Our target was LolB, an outer-membrane lipoprotein from Alphaproteobacteria, and the site was a patch where a helix met neighboring strands and loops.

Here is the target sequence: MARGKAAGPETPTQETAPTAAPPLMPTAVQKRWLCRGLAQAGGKLPLFWADGSKVSAATVKACLAAGWAAPWFSNPLKPDWLVCRLTDAGRAVCVGAHTLKK

We began with this 126-residue nanobody: EVQLVESGGGLVQPGGSLRLSCAASGRTFSIYAMAWYRQAPGKGRELVAGILRDGDTNYADSVKGRFTISRDNAKNTLYLQMNSLRPEDTAVYYCAATTGYIDGFFLGNEWWILYWGQGTLVTVSS

Backbone model:
Amino acid sequence: MARGKAAGPETPTQETAPTAAPPLMPTAVQKRWLCRGLAQAGGKLPLFWADGSKVSAATVKACLAAGWAAPWFSNPLKPDWLVCRLTDAGRAVCVGAHTLKK
Amino acid sequence: EVQLVESGGGLVQPGGSLRLSCAASGRTFSIYAMAWYRQAPGKGRELVAGILRDGDTNYADSVKGRFTISRDNAKNTLYLQMNSLRPEDTAVYYCAATTGYIDGFFLGNEWWILYWGQGTLVTVSS
Repeated sequence: MARGKAAGPETPTQETAPTAAPPLMPTAVQKRWLCRGLAQAGGKLPLFWADGSKVSAATVKACLAAGWAAPWFSNPLKPDWLVCRLTDAGRAVCVGAHTLKK
Repeated sequence: EVQLVESGGGLVQPGGSLRLSCAASGRTFSIYAMAWYRQAPGKGRELVAGILRDGDTNYADSVKGRFTISRDNAKNTLYLQMNSLRPEDTAVYYCAATTGYIDGFFLGNEWWILYWGQGTLVTVSS
């Protein structure tokens, strides 16, 4: 039903000019997943959480749509393993953007 | 957010041609990689052709030389020109979109597809 999170940027005045799409902020689950890639070679993102449960398709696909993750690797021995990598934009929403606002 | 609507399907004799169109609405079409998939009766859905943001294309072996994928970003429209049609090309054809960050190698796995059209039926029969 809804990807109805219109990100309302902090625009001080709403003039008549068309606006670029507002910045998106990751949900807590999305950020947790993306941050797992910070220390990984190539930005590899996990298929499973620490408790063994699978990262949901909804989390993965929202991050793909936002440009925070990208398809990265198919395992030659296990072609069904669908591995994502963290993008530069994903790194920014995970660490740099939040840190800079202190 | 992105809605995809296919058109141009129909009945055609073997050796004939059809051109499929996919109109995209919502977000800007140009940021996506696009593809055509098809599903024949009783079979799984398979990649037919893909086209990346930069215009690079790829094709299933079964359609190379007969089908041409193209995109018109100004009209937010994806096309599939299908020539020399065979009965084996009979299927529902789906327009598909995914992140522009995708490598074309990955377009063949439908799990990466973010948005699908409703499909348009192509029947190739005498």

All the structures and binding outcomes here were computed rather than measured. Numbering runs sequentially along each chain, without an antibody scheme.

The starting binder, our first reference, made contact through its CDR3 loop. Its L114 lay against the target's helix at K61, L64 and A65, its F106 covered the target's strand residues P71, W72 and F73, and its W112 bridged helix and strands. Each candidate was built from the reference, the best design so far, and compared with it.

We first scored the variant with I to V at position 102 and F to E at position 106, and the predicted verdict was detrimental. Both original residues had rested on the target's P71, and the candidate could not be placed reliably. Less nonpolar surface and a new charge may have suited this patch poorly, though the changes were not separated.

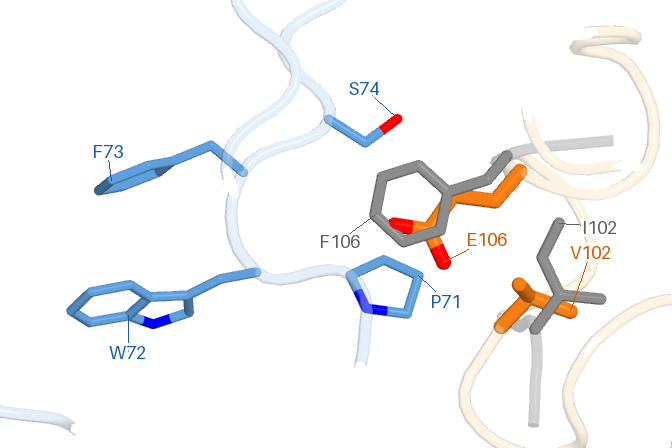
I to V at 102 and F to E at 106, with old side chains gray, new ones orange, and target residues P71, W72, F73 and S74 blue. These views use one predicted model apiece and draw its polar contacts as dashes; the text counts only contacts that most of the models share.

Next the binder was altered by W to Q at position 111, and its predicted grip loosened. The tryptophan had contacted the target's A57, V60, K61 and L82, with a backbone hydrogen bond to K61. Glutamine gave no dependable pose, perhaps because this loop relied on the broad ring as an anchor.

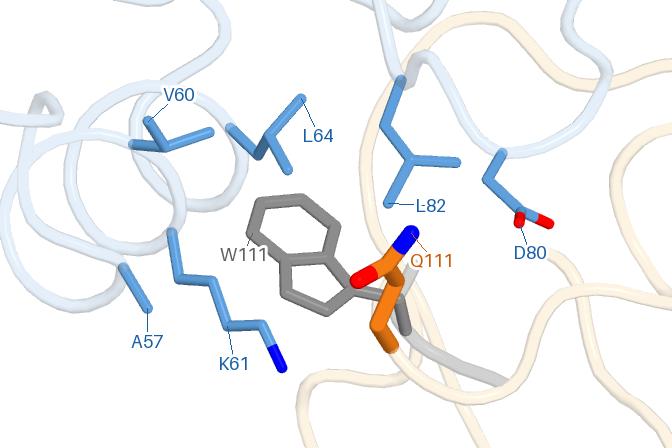
W to Q at 111, overlaid on the reference pose near target A57, V60, K61 and L82.

Applied to this binder, G to A at position 108 was predicted to be detrimental to binding. The glycine had no lasting target contact, and the variant's placement was uncertain, so contacts offered no explanation. Glycine permits backbone angles that alanine resists, and the loop may have needed them.

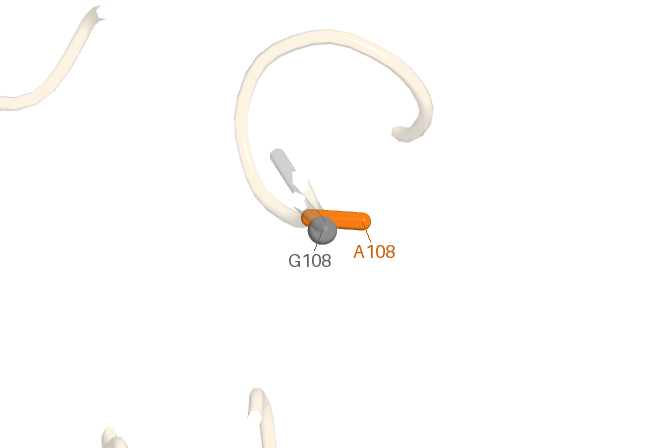
G to A at 108, overlaid on the reference pose, with no target residue close enough to draw.

For predicted binding, Y to N at position 101 with L to Y at position 114 was harmful. The binder's Y101 had lain against the target's G67, and its L114 against the helix. No convincing arrangement replaced these contacts. Losing a ring at one position or crowding the helix at the other could have been responsible.

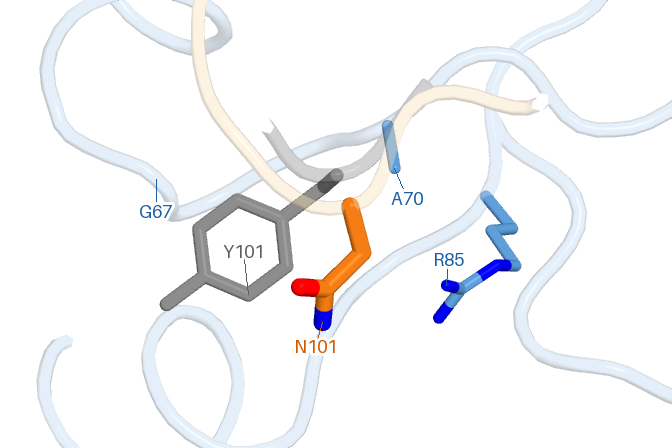
Y to N at 101, overlaid on the reference pose near target G67, A70 and R85.

We scored T to F at position 99, and the computed verdict was detrimental. The threonine had sat against the target's L64, whereas the variant found no clear seat. A phenyl ring was probably too bulky so close to the helix.

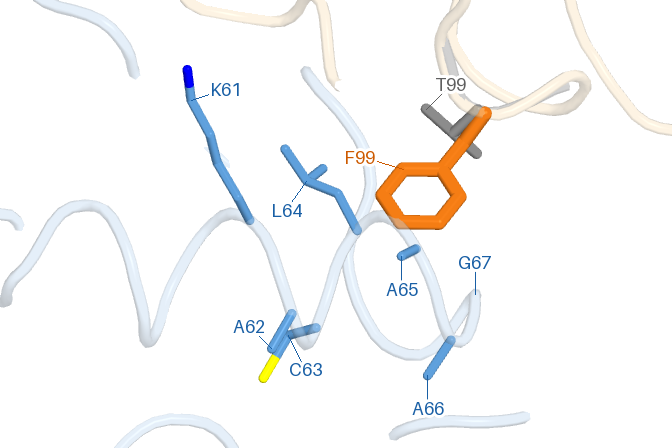
T to F at 99, overlaid on the reference pose beside target K61 through G67.

The binder was then altered by I to Y at position 113 and Y to T at position 115, and its modelled grip weakened. The original residues had only grazed the target's K61 and A65, respectively, yet the pose became uncertain. Such light contacts explained little, though these residues may have helped position the binder's L114 between them.

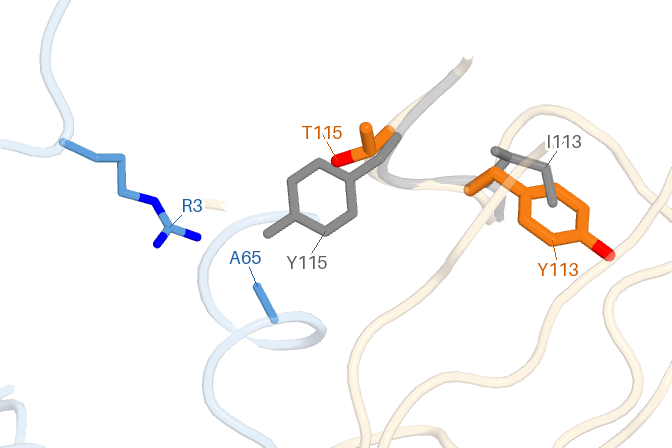
I to Y at 113 and Y to T at 115, overlaid on the reference pose with target R3 and A65.

Applied together, I to E at position 113 and L to Y at position 114 were predicted to hurt binding. Glutamate might in principle have paired with the target's K61, which the isoleucine had brushed, but no reliable pose emerged. Both candidates with tyrosine at 114 had now lost, hinting that leucine fitted the helix better.

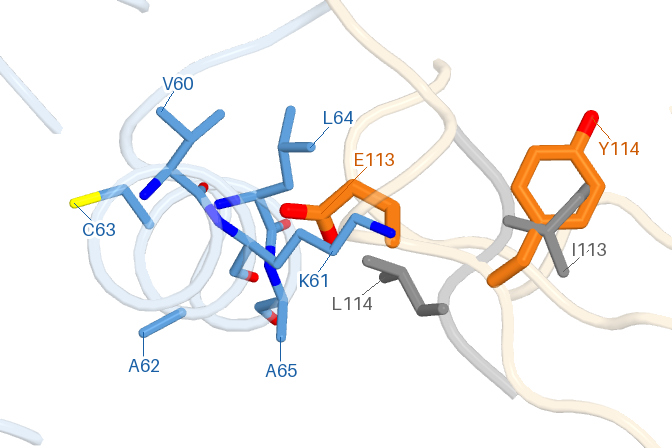
I to E at 113 and L to Y at 114, overlaid on the reference pose beside target V60 through A65.

For computed binding, G to P at position 100 was about neutral. The glycine had made no steady contact, while the proline brushed the target's L64 in a shifted pose. The loop apparently tolerated a stiffer backbone here, but the starting design remained the reference.

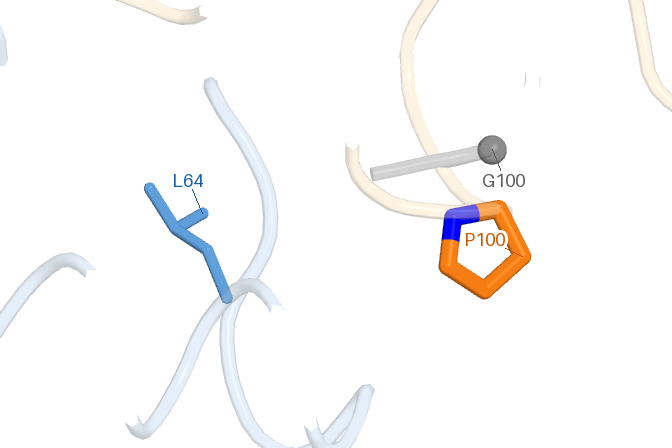
G to P at 100, beside target L64.

We scored E to T at position 110, and the predicted verdict was beneficial. Neither residue held a steady contact with the target, but the pose shifted and the binder's T99 gained contact with the target's P71. The benefit was presumably indirect, through removing a charge or reshaping the loop. This candidate became the reference.

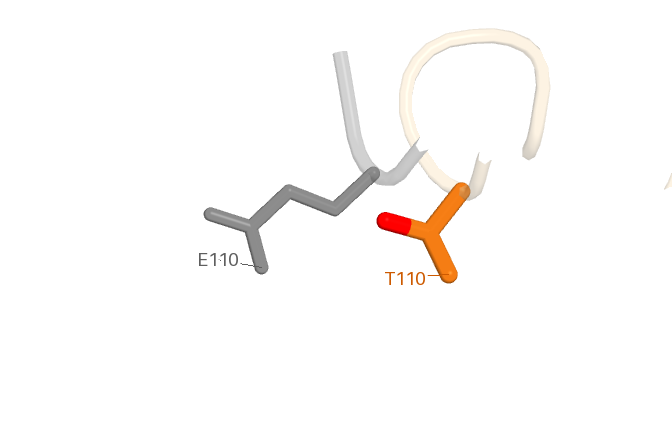
E to T at 110, with no target residue close enough to draw.

That binder was altered by M to L at position 34 and W to Q at position 111, and its predicted grip loosened greatly. The binder's M34, in CDR1, had no stable target contact, while its W111 had still covered the target's A57, V60, K61 and L82. The candidate could not be placed with confidence, and the missing ring seemed the likelier cause.

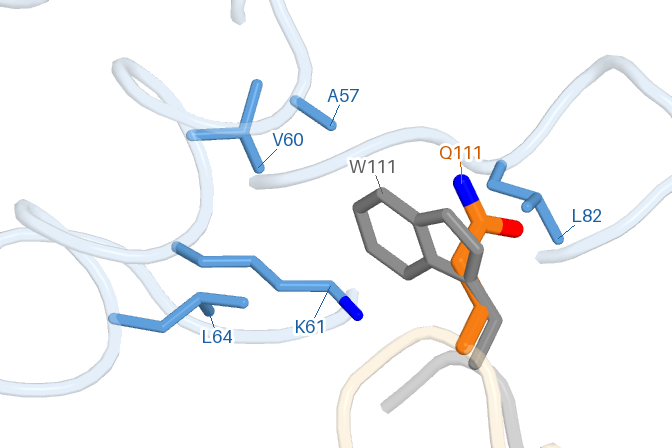
W to Q at 111, overlaid on the reference pose near target A57, V60, K61, L64 and L82.

Applied alone to the same reference, W to Q at position 111 was predicted to be strongly detrimental. Again the tryptophan's contacts gave way to an uncertain pose. This change was therefore enough for a large loss without any change at 34.

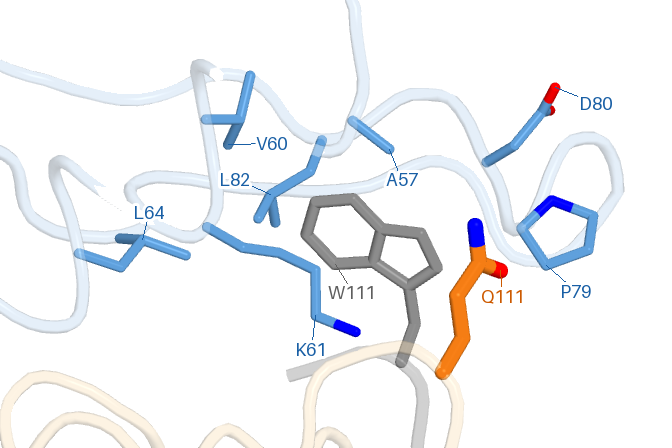
W to Q at 111, among target A57, V60, K61, L64, P79, D80 and L82.

For predicted binding, G to P at position 100 with W to Q at position 111 was beneficial. The glutamine lost the tryptophan's packing but kept the backbone hydrogen bond to the target's K61, and the proline, unlike glycine, lightly touched the target's L64, A65 and G67. As the pose shifted, the binder's T99 hydrogen-bonded to the backbone of target L64, and its N109 settled against target P79 and bonded to that backbone too. The binder's Y101 lost contact with target A70.

Notice that only the proline separated this candidate from the previous one. A change that had been neutral in the starting design rescued a damaging one here, perhaps by holding the loop in a shape that offered other contacts. Both changes entered the reference.

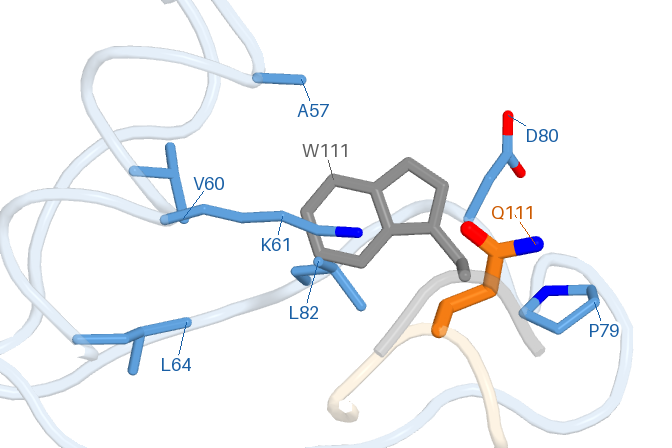
W to Q at 111, with target residues including K61, L64, P79 and L82.

We scored Y to N at position 101 with Q to A at position 111, and the computed verdict was detrimental. In a shifted pose, asparagine traded the tyrosine's packing against target G67 for a hydrogen bond to its backbone, keeping contact with target T87. Alanine met the target's L82, but the bond to its K61 was gone. Either exchange could have cost more than it returned.

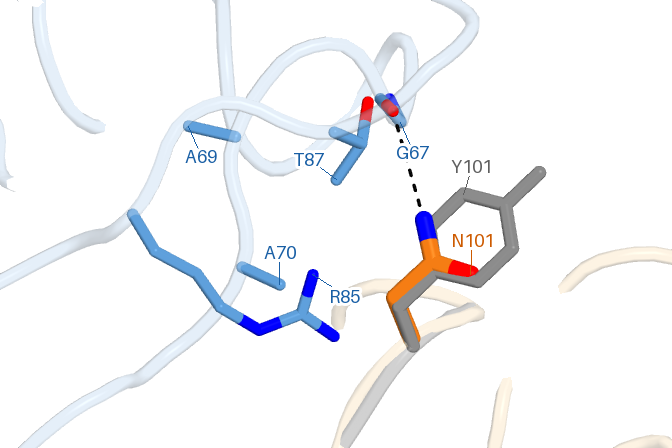
Y to N at 101, with the old binder overlaid on the new pose near target G67, A70 and T87.

The binder was next altered by I to T at position 31 and F to N at position 106, and its predicted grip tightened. Position 31, in CDR1, had no steady target contact before or after. The phenylalanine had spread over the target's P71 through S74, whereas asparagine hydrogen-bonded to the backbone of W72, plausibly a good use of an amide beside a strand.

The pose moved, bringing the binder's Y101 onto target A70 and its Q111 onto target D80 and L82. In exchange, the binder lost hydrogen bonds from T99 to target L64 and from W112 to target S74, along with N109's packing against target P79. Neither change was tested alone, and both entered the reference.

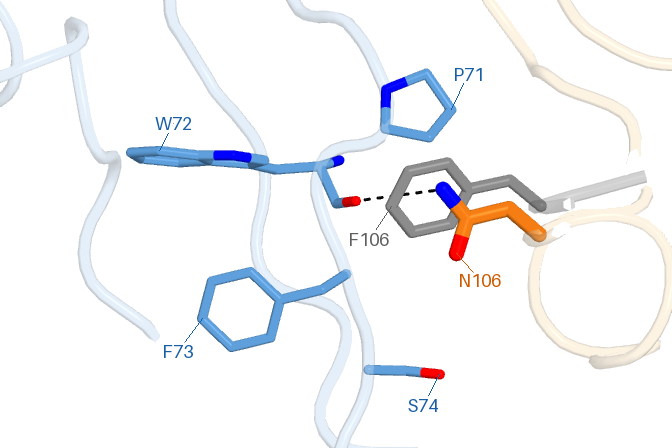
F to N at 106, beside target P71, W72, F73 and S74.

Applied to this binder, D to S at position 56 and Y to N at position 101 were predicted to be very detrimental. Position 56, in CDR2, made no lasting target contact either way. Asparagine stayed against target A70 and again swapped packing at G67 for a backbone hydrogen bond. In the shifted pose, the binder's T99 regained its bond to target L64 and its N106 met target P71, while its Q111 left target P79. Extra hydrogen bonds apparently did not make up for what was lost.

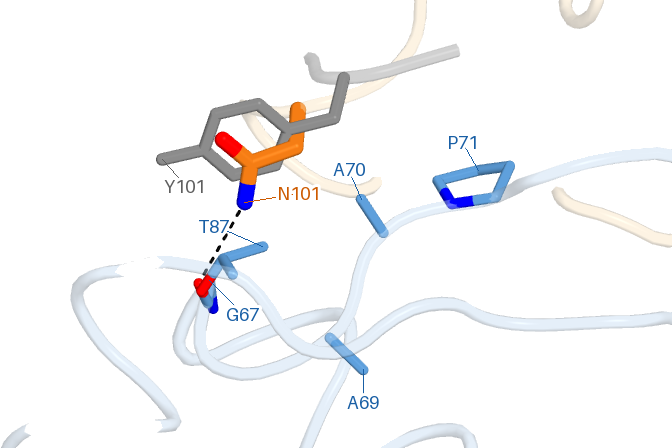
Y to N at 101, near target G67, A69, A70, P71 and T87.

For modelled binding, Y to Q at position 101 with N to Y at position 106 was very harmful. Local contacts did not explain it: glutamine kept the target's G67 and A70 and added T87, while the new tyrosine kept the bond to target W72 and added P71. The shifted pose also bonded the binder's T99 to target L64 and set its P100 against target G67. However, the binder's T99, Q111 and W112 lost the target's P71, P79 and F73, respectively, which may have outweighed the gains.

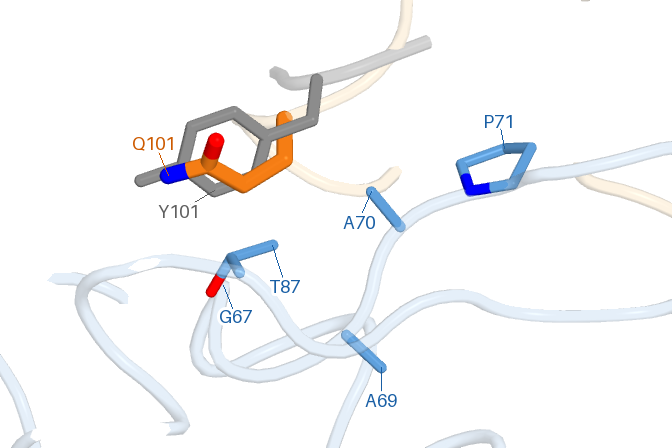
Y to Q at 101, near target G67, A69, A70, P71 and T87.

We scored Q to F at position 111 with W to F at position 112, and the predicted verdict was strongly detrimental. The glutamine had lain against the target's P79, D80 and L82, and the tryptophan against its L64, P71, F73, L82 and C84. No trustworthy pose remained. A smaller ring at 112 may have underfilled that nonpolar surface, although the change at 111 could share the blame.

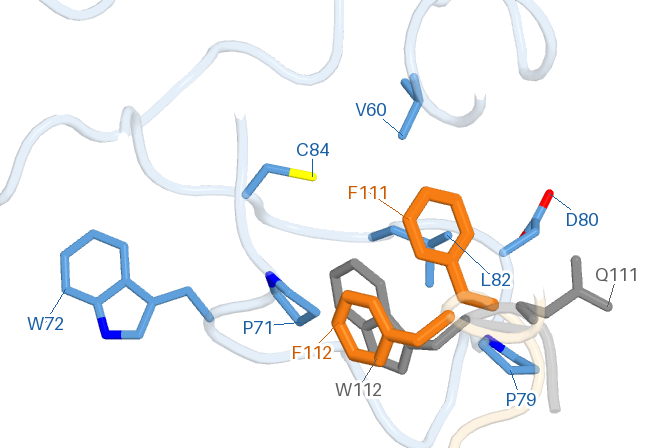
Q to F at 111 and W to F at 112, overlaid on the reference pose near target P71, P79, D80, L82 and C84.

The binder was altered by N to D at position 58 and D to G at position 103, and its expected grip loosened sharply. Neither original residue, in CDR2 and CDR3 respectively, had steadily touched the target, so contacts did not explain why the pose became uncertain. Altered charge or a more flexible loop may have contributed.

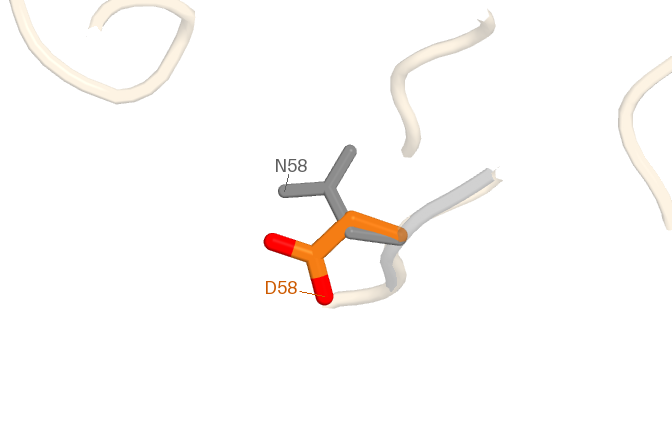
N to D at 58, overlaid on the reference pose, with no target residue close enough to draw.

The best design overall thus carried I to T at position 31, G to P at 100, F to N at 106, E to T at 110 and W to Q at 111. It was predicted to bind far better than the start, with moderate confidence in its interface.

Here is its sequence: EVQLVESGGGLVQPGGSLRLSCAASGRTFSTYAMAWYRQAPGKGRELVAGILRDGDTNYADSVKGRFTISRDNAKNTLYLQMNSLRPEDTAVYYCAATTPYIDGFNLGNTQWILYWGQGTLVTVSS

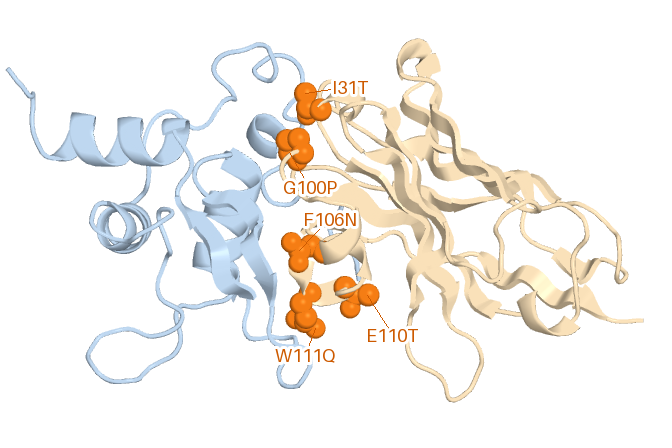
The whole final complex, with the target pale blue, the binder pale orange, and side chains that differ from the start as orange spheres.

So what did this target want? The predictions favored a CDR3 with a nonpolar center: a large aromatic at 112 bridging helix and strands, leucine at 114 against the helix, a compact threonine at 99 between the target's L64 and P71, and isoleucine at 102 on that same proline. They also favored tyrosine at 101, over the target's G67 and A70. Except at 99, these preferences came from paired changes and so remained inferences.

Around that center, the predictions favored neutral polar residues. The binder's N106 bonded to the backbone of target W72, its N109 bonded to target S74 and the P79 backbone, and its Q111 lay against target P79, D80 and L82. Loop shape seemed to matter too, with proline at 100, glycine at 108 and threonine at 110.

The predictions argued against a bulky ring at 99, alanine at 108, and glutamine at 111 without proline at 100. More tentatively, they argued against an amide at 101, glutamate at 106, a smaller ring at 112 and tyrosine at 114.